Substitutions in a helical minibinder against a molybdenum cofactor carrier

The target was a molybdenum cofactor carrier from Methylobacterium, or possibly one domain of it: MRLLVSGGRTYDDVETLEKVLERIDFAHCIDVLIEGGQKRWDKEQKRFIGLDHLAGSWARRRGVPNWSIPADWDRYGKAAGYRRNHQMLHECSPDVLLPFPGGPGTADMTTQCWGVIPIWNWRDFI

The starting design was a minibinder of 75 residues: MTIEEYEKEFNELYKEFLEVAKENGKDTYEKLKKLYKKMKKVFFKLIDLGSDNLDEISDMMLYAYKLMKKAKEKQ

Here is the predicted structure of the unmutated complex.
Amino acid sequence: MRLLVSGGRTYDDVETLEKVLERIDFAHCIDVLIEGGQKRWDKEQKRFIGLDHLAGSWARRRGVPNWSIPADWDRYGKAAGYRRNHQMLHECSPDVLLPFPGGPGTADMTTQCWGVIPIWNWRDFI
Amino acid sequence: MTIEEYEKEFNELYKEFLEVAKENGKDTYEKLKKLYKKMKKVFFKLIDLGSDNLDEISDMMLYAYKLMKKAKEKQ
Repeated sequence: MRLLVSGGRTYDDVETLEKVLERIDFAHCIDVLIEGGQKRWDKEQKRFIGLDHLAGSWARRRGVPNWSIPADWDRYGKAAGYRRNHQMLHECSPDVLLPFPGGPGTADMTTQCWGVIPIWNWRDFI
Repeated sequence: MTIEEYEKEFNELYKEFLEVAKENGKDTYEKLKKLYKKMKKVFFKLIDLGSDNLDEISDMMLYAYKLMKKAKEKQ
């Protein structure tokens, strides 16, 4: 299964994220984890955070193939996030979207995916 | 078509979507789904063309999504 994940740039609940991903991987076998390539240095925690970064880090530690699709902010400006989300949906052939708590970029990913691929609820895997 | 022409088309579809959402008929959800898919196609064109209004259009897509989901729950 090709799993597309989305969530906030400040998402830092590693325990919940990894529990959910491990349960999905056990039940469905994640062939590829696809995420948007965003990360943020958190000075207080002295580590990178954000849903994309944390999910990508989990996949690499677990030996799950990881496709990181960063937005090209320099080239496309404000449109870059919307373009990257469109690319993930239409060029990476994801089977499922798994959104985590997040902001406008996460909402955009959800609205784009509706009617194209299934959208799962992360709360079903706690 | 130009960015302005696509933005006009999007706003017309969105206006129609909002009017249909008020109907609360048994066909409302199916009508909203069709309009939503048309709006999303126009949104994808505006993403590709690089509209300056993508934040606002994305907010309209999210509101339409929520209204469509609410209409499904009433069936």

The site comprised helical target residues from A79 to H90 and from A107 to C113, together with the loop at W114, G115 and V116. Throughout, residues numbered above 75 belong to the target and the rest to the binder. All structures and binding outcomes described here were predicted computationally, not measured.

The binder met the site with its second and third helices. At one end, F43, I47, L54, D55 and S58 surrounded the target's Y82, and D48 formed a salt bridge with R83. F44 lay against H86 and Q112. At the other end, K33, Y36, Y65 and M68 gathered around W114, while Y36 and K40 hydrogen-bonded to the target's backbone. Each mutant was made from, and compared with, the incumbent, meaning the best design so far.

The first mutant combined Y to V at position 29, K to R at 33, L to M at 54 and D to L at 55, and it ranked far lower. It could not be placed reliably on the target. Leucine cannot make the hydrogen bond from D55 to Y82, but the substitutions near W114 or at L54 may also have contributed.

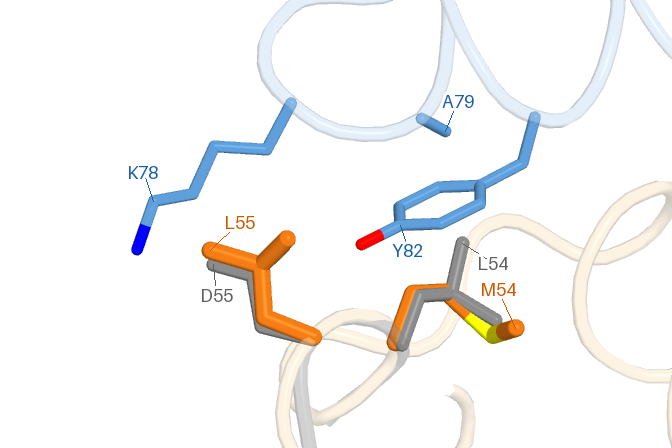
D to L at 55 and L to M at 54, laid onto the incumbent's pose near K78, A79 and Y82, with old side chains gray, new ones orange and target residues blue. The close-ups each come from a single predicted structure, whose polar contacts are dashed; the description keeps to bonds found in a majority of the models.

With F to W at position 44, the modelled interaction got stronger. Phenylalanine had rested on the target's H86 and Q112. Tryptophan kept H86, reached H90 and hydrogen-bonded to Q112, suggesting that this spot suited a broader aromatic ring carrying a hydrogen-bond donor. This mutant became the incumbent, and W44 was carried forward.

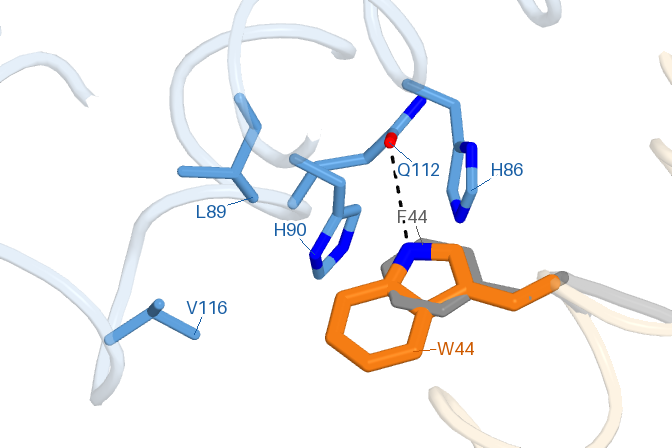
F to W at 44, with the target's H86, H90 and Q112.

Together, Y to F at position 36, K to L at 40, I to L at 47 and D to A at 55 were predicted to impair binding severely. No dependable pose emerged. The side chains that had hydrogen-bonded to Y82 and to the backbone of T111, Q112 and W114 were now all nonpolar, a plausible cause, although none was tested alone here.

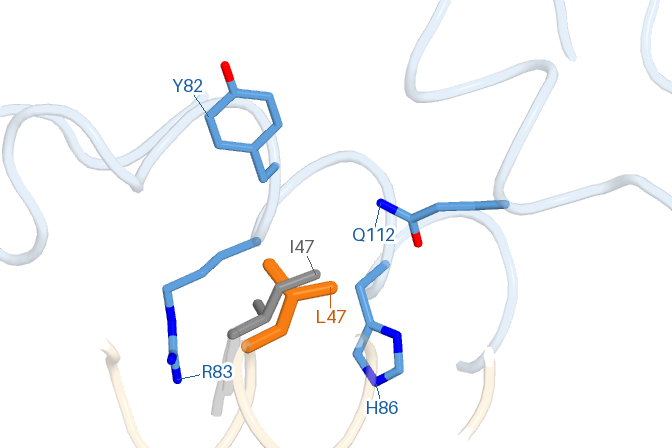
I to L at 47, with the target's Y82, R83 and H86.

A mutant carrying F to K at position 43, W to H at 44, D to K at 55 and Y to K at 63 came out far behind in the prediction. K43 exchanged contact with Y82 for a salt bridge to D108. H44 hydrogen-bonded to H86 but lost H90 and Q112, K55 only grazed Y82, and position 63 stayed out of steady contact. The new polar bonds apparently did not repay the losses.

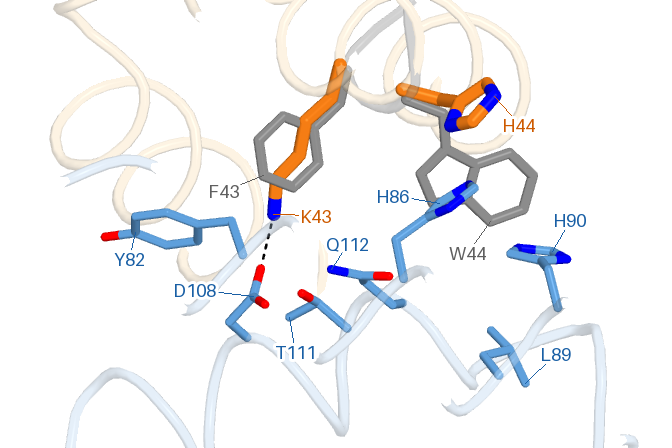
W to H at 44 and F to K at 43, with the target's Y82, H86, H90 and D108.

The modelled interface deteriorated sharply with S to V at position 58. Valine still touched Y82, but F43 and I47 no longer did, and the backbone of T111 bonded to K40 instead of Y36. The bulkier, branched side chain may have crowded Y82 and shifted the binder.

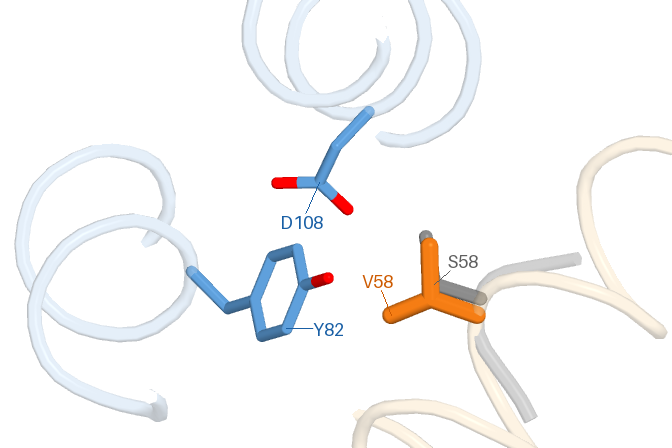
S to V at 58, with the target's Y82 and D108.

Combining K to Y at position 40, W to K at 44, I to W at 47 and D to L at 55 left the ranking essentially unchanged. The pose, however, was different. Y40 left Q112 and W114 to bond with D108 and lean on T111, and K44 moved onto Y82. W47 spread across G81, Y82, P104, G105 and D108 and bonded to the backbone of K78, while L55 merely brushed G103 and P104. The large rings may have offset the lost contacts, but the incumbent was retained.

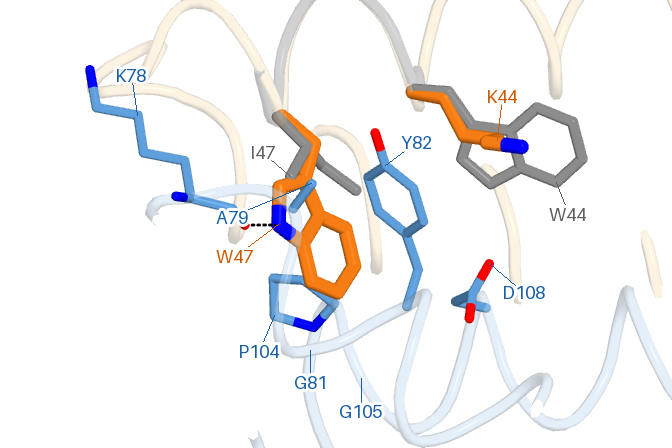
I to W at 47 and W to K at 44, with the earlier binder laid onto the new pose near Y82, P104 and D108.

The mutant with K to W at position 33, L to I at 54, S to W at 58 and Y to H at 65 ranked much lower. Its placement was uncertain. If valine had crowded Y82 from position 58, tryptophan would probably do so more, though the binder's contacts with W114 were altered at the same time.

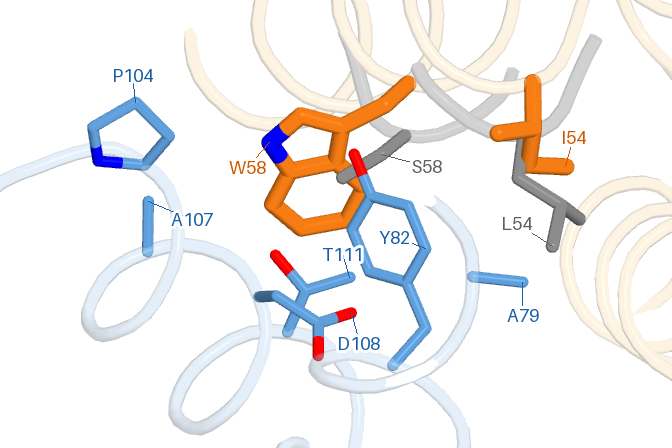
S to W at 58 and L to I at 54, with the target's A79, Y82 and D108.

I to V at position 47 made the modelled interaction much weaker. Valine remained against Y82 and R83, but the backbone hydrogen bond to R83 disappeared. W44 came into contact with R83 and lost H90 and its bond to Q112. One carbon of isoleucine thus seemed to help set the position of the helix.

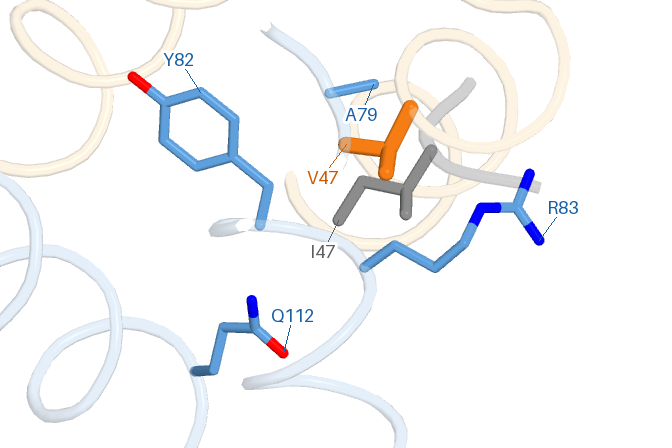
I to V at 47, with the target's Y82, R83 and Q112.

Predicted binding suffered greatly from F to K at position 43, I to D at 47, L to D at 54 and Y to L at 65. The complex had no trustworthy geometry. Charges had replaced hydrophobic side chains around Y82, and burying them would be expected to cost favorable contact with water.

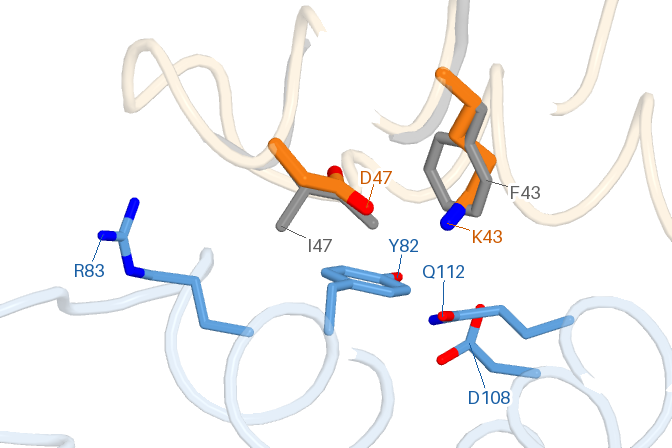
I to D at 47 and F to K at 43, laid onto the incumbent's pose near Y82, R83 and D108.

Another mutant joined K to L at position 33, F to S at 43, D to Y at 55 and Y to D at 65, and fell far behind in the prediction. No pose could be assigned with confidence. It removed the aromatic rings that had covered Y82 from position 43 and T110, T111 and W114 from position 65, so either end could have been responsible.

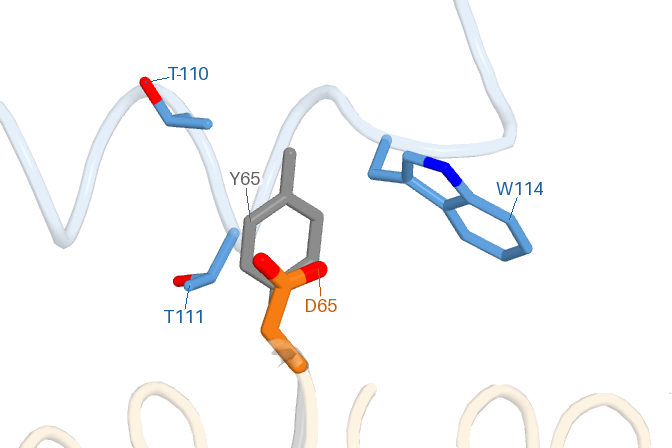
Y to D at 65, laid onto the incumbent's pose near T110, T111 and W114.

The ranking dropped steeply with F to L at position 43, L to D at 54, L to I at 62 and Y to R at 65. Without a reliable pose, the new contacts were unknown. D54 and R65 put charges where uncharged residues had met A79, Y82 and W114, which perhaps mattered more than the conservative substitutions.

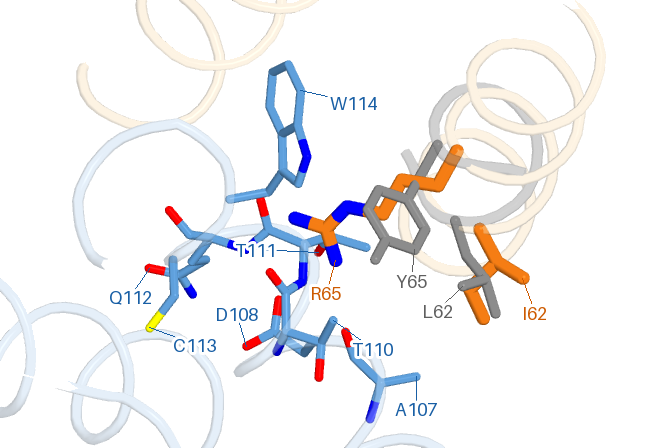
Y to R at 65 and L to I at 62, laid onto the incumbent's pose near A107, T111 and W114.

K to V at position 40, F to Y at 43, I to L at 47 and L to K at 54 greatly weakened the modelled interaction. The binder found no convincing placement. Valine could not reproduce the bonds from K40 to the backbone of Q112 and W114, and the other substitutions all reshaped the cluster around Y82.

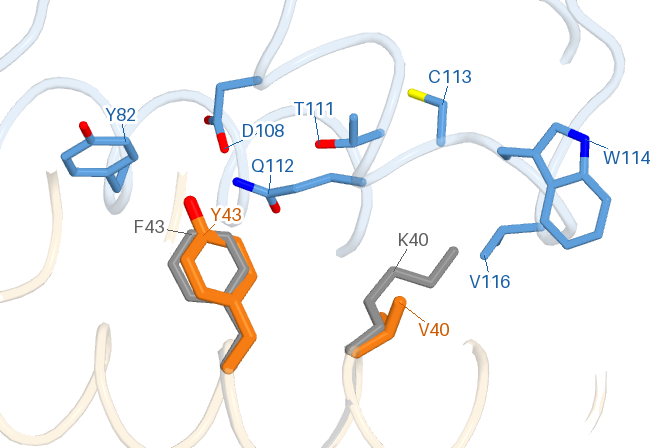
K to V at 40 and F to Y at 43, laid onto the incumbent's pose near Y82, Q112 and W114.

On its own, D to F at position 55 was predicted to impair binding markedly. The hydrogen bond to Y82 gave way to a glancing contact, and F43 also lost Y82. W44 gained V116, but an aromatic ring was evidently a poor replacement for the carboxylate.

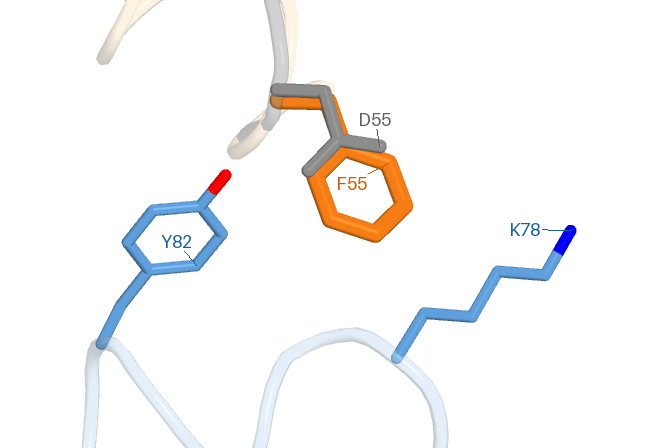
D to F at 55, with the target's K78 and Y82.

A mutant with K to L at position 40, F to V at 43, D to E at 55 and L to E at 62 ranked far below the incumbent. Its pose was unresolved. L40 could not donate side-chain hydrogen bonds, and E62 brought charge to the former leucine contact with A107 and T111. The effect of lengthening the acid at 55 could not be separated from these.

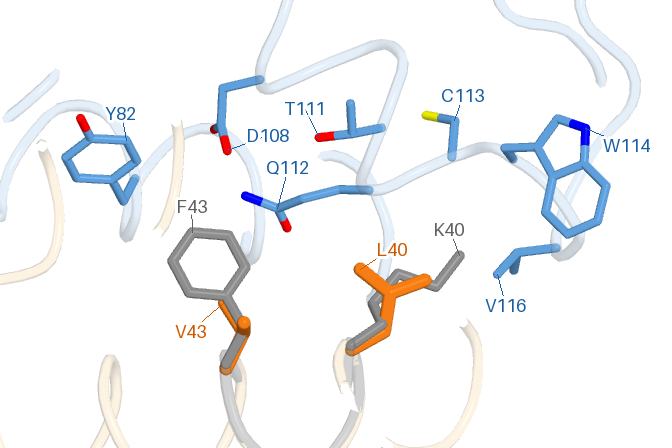
K to L at 40 and F to V at 43, laid onto the incumbent's pose near Y82, Q112 and W114.

Under Y to N at position 36, F to Q at 43, L to Y at 54 and D to N at 55, the modelled interface deteriorated badly. The prediction offered no credible arrangement. Smaller amides had replaced the rings lying on W114 and Y82, probably reducing nonpolar contact at both ends.

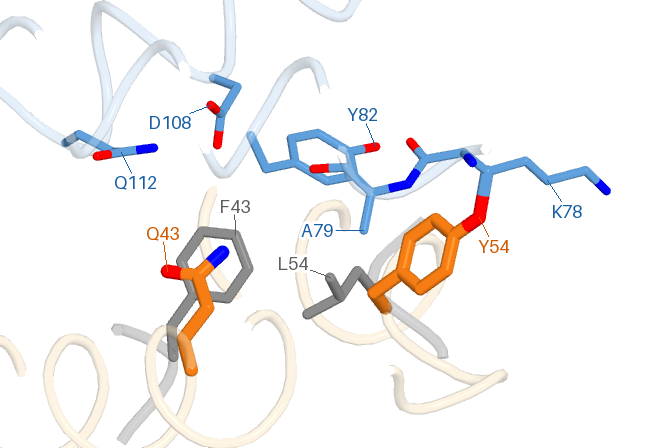
L to Y at 54 and F to Q at 43, with the target's A79, Y82 and Q112.

Y to E at position 36 came out a long way behind in the prediction. Glutamate still lay against W114 but lost the bond to the backbone of T111, which K40 took up, and K33 left W114. A carboxylate cannot ordinarily donate to a backbone carbonyl as a tyrosine hydroxyl can, which may explain the loss.

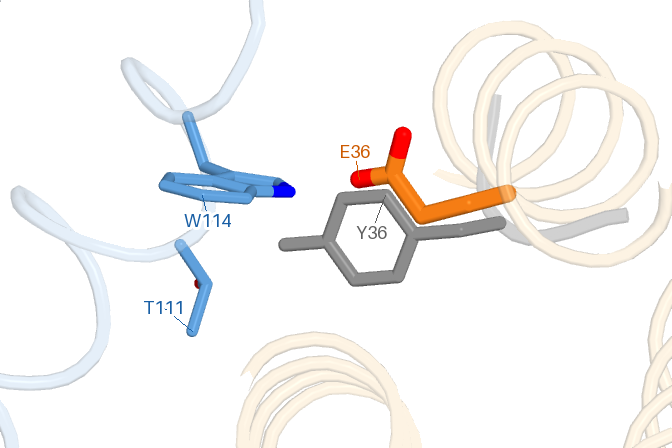
Y to E at 36, with the target's T111 and W114.

The modelled interaction became far weaker with D to R at position 55. No secure pose remained. The long, positive side chain had replaced a short hydrogen-bond acceptor beside Y82, and either size or charge could have been the cause.

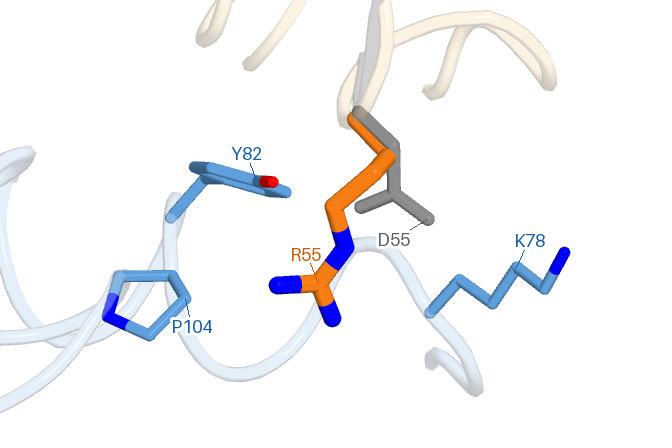
D to R at 55, laid onto the incumbent's pose near K78, Y82 and P104.

The mutant with D to N at position 55 also ranked far lower. Asparagine preserved the hydrogen bond to Y82, and only the backbone bond between I47 and R83 was lost. The contacts did not explain so large a fall, although it suggested that the negative charge itself mattered.

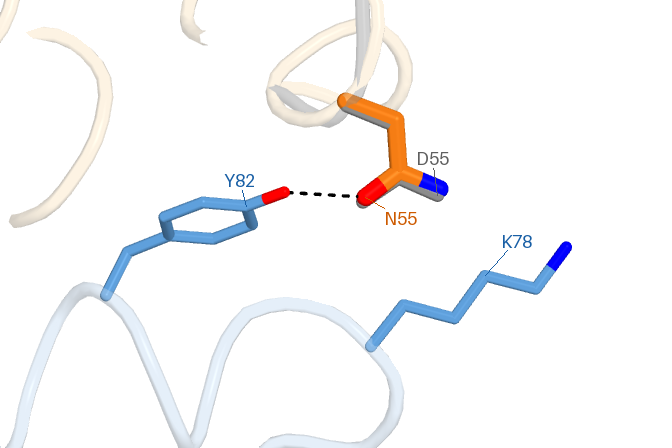
D to N at 55, with the target's K78 and Y82.

K to F at position 37, K to Q at 40, L to T at 62 and Y to L at 65 were together predicted to improve binding. K37 had hardly reached W114, whereas F37 lay against both W114 and G115. Q40 kept lysine's backbone bonds to Q112 and W114 and added T111, as might suit an amide that both donates and accepts. T62 largely withdrew from A107 and T111, and L65 gave up T110 but kept T111 and W114. Elsewhere, Y36 settled against T111, and W44 against Q112 and V116. No single substitution could be credited, and all were kept in the new incumbent.

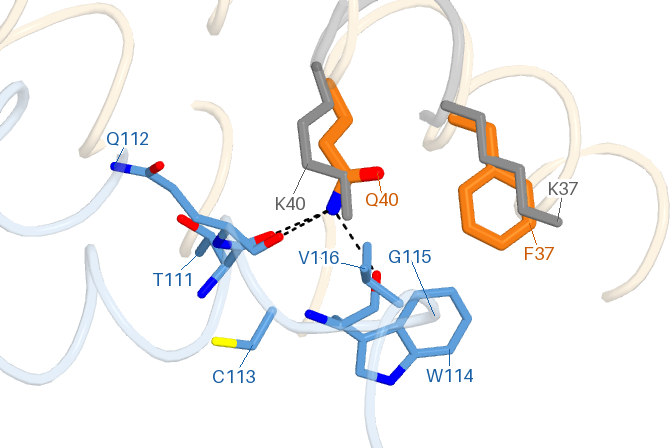
K to Q at 40 and K to F at 37, with the target's T111, Q112, W114 and G115.

That mutant was the best overall. It carried F37, Q40, W44, T62 and L65, had a confidently predicted interface and ranked far above the starting design.

Its sequence was: MTIEEYEKEFNELYKEFLEVAKENGKDTYEKLKKLYFKMQKVFWKLIDLGSDNLDEISDMMTYALKLMKKAKEKQ

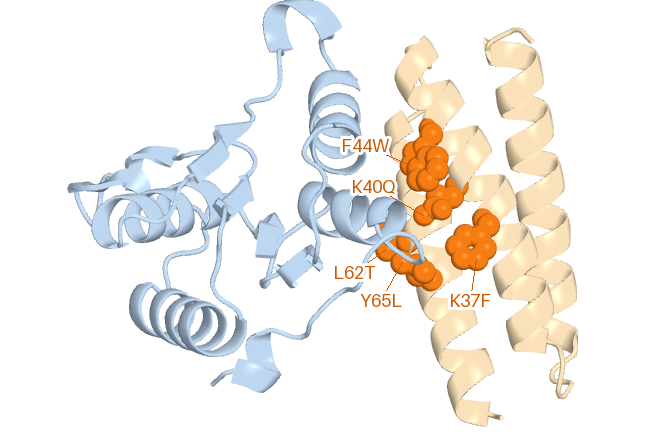
The final complex, with the target pale blue, the binder pale orange and side chains that differ from the start as orange spheres.

In this pose, the predictions favored close-fitting side chains around the target's Y82: isoleucine at binder position 47, a small serine at 58 and aspartate at 55, alongside L54, which was never varied alone. Across H86, H90 and Q112, they favored the broad ring of tryptophan at 44. The backbone at T111, Q112 and W114 was best served by hydrogen-bond donors, tyrosine at 36 and glutamine at 40, with F37, L65 and M68 providing nonpolar cover for W114, although the support for F37, Q40 and L65 came only as a group. The predictions disfavored shortening I47, enlarging S58 and replacing D55 or Y36, as well as combinations that put charge into the hydrophobic cluster at Y82 or made position 40 aliphatic.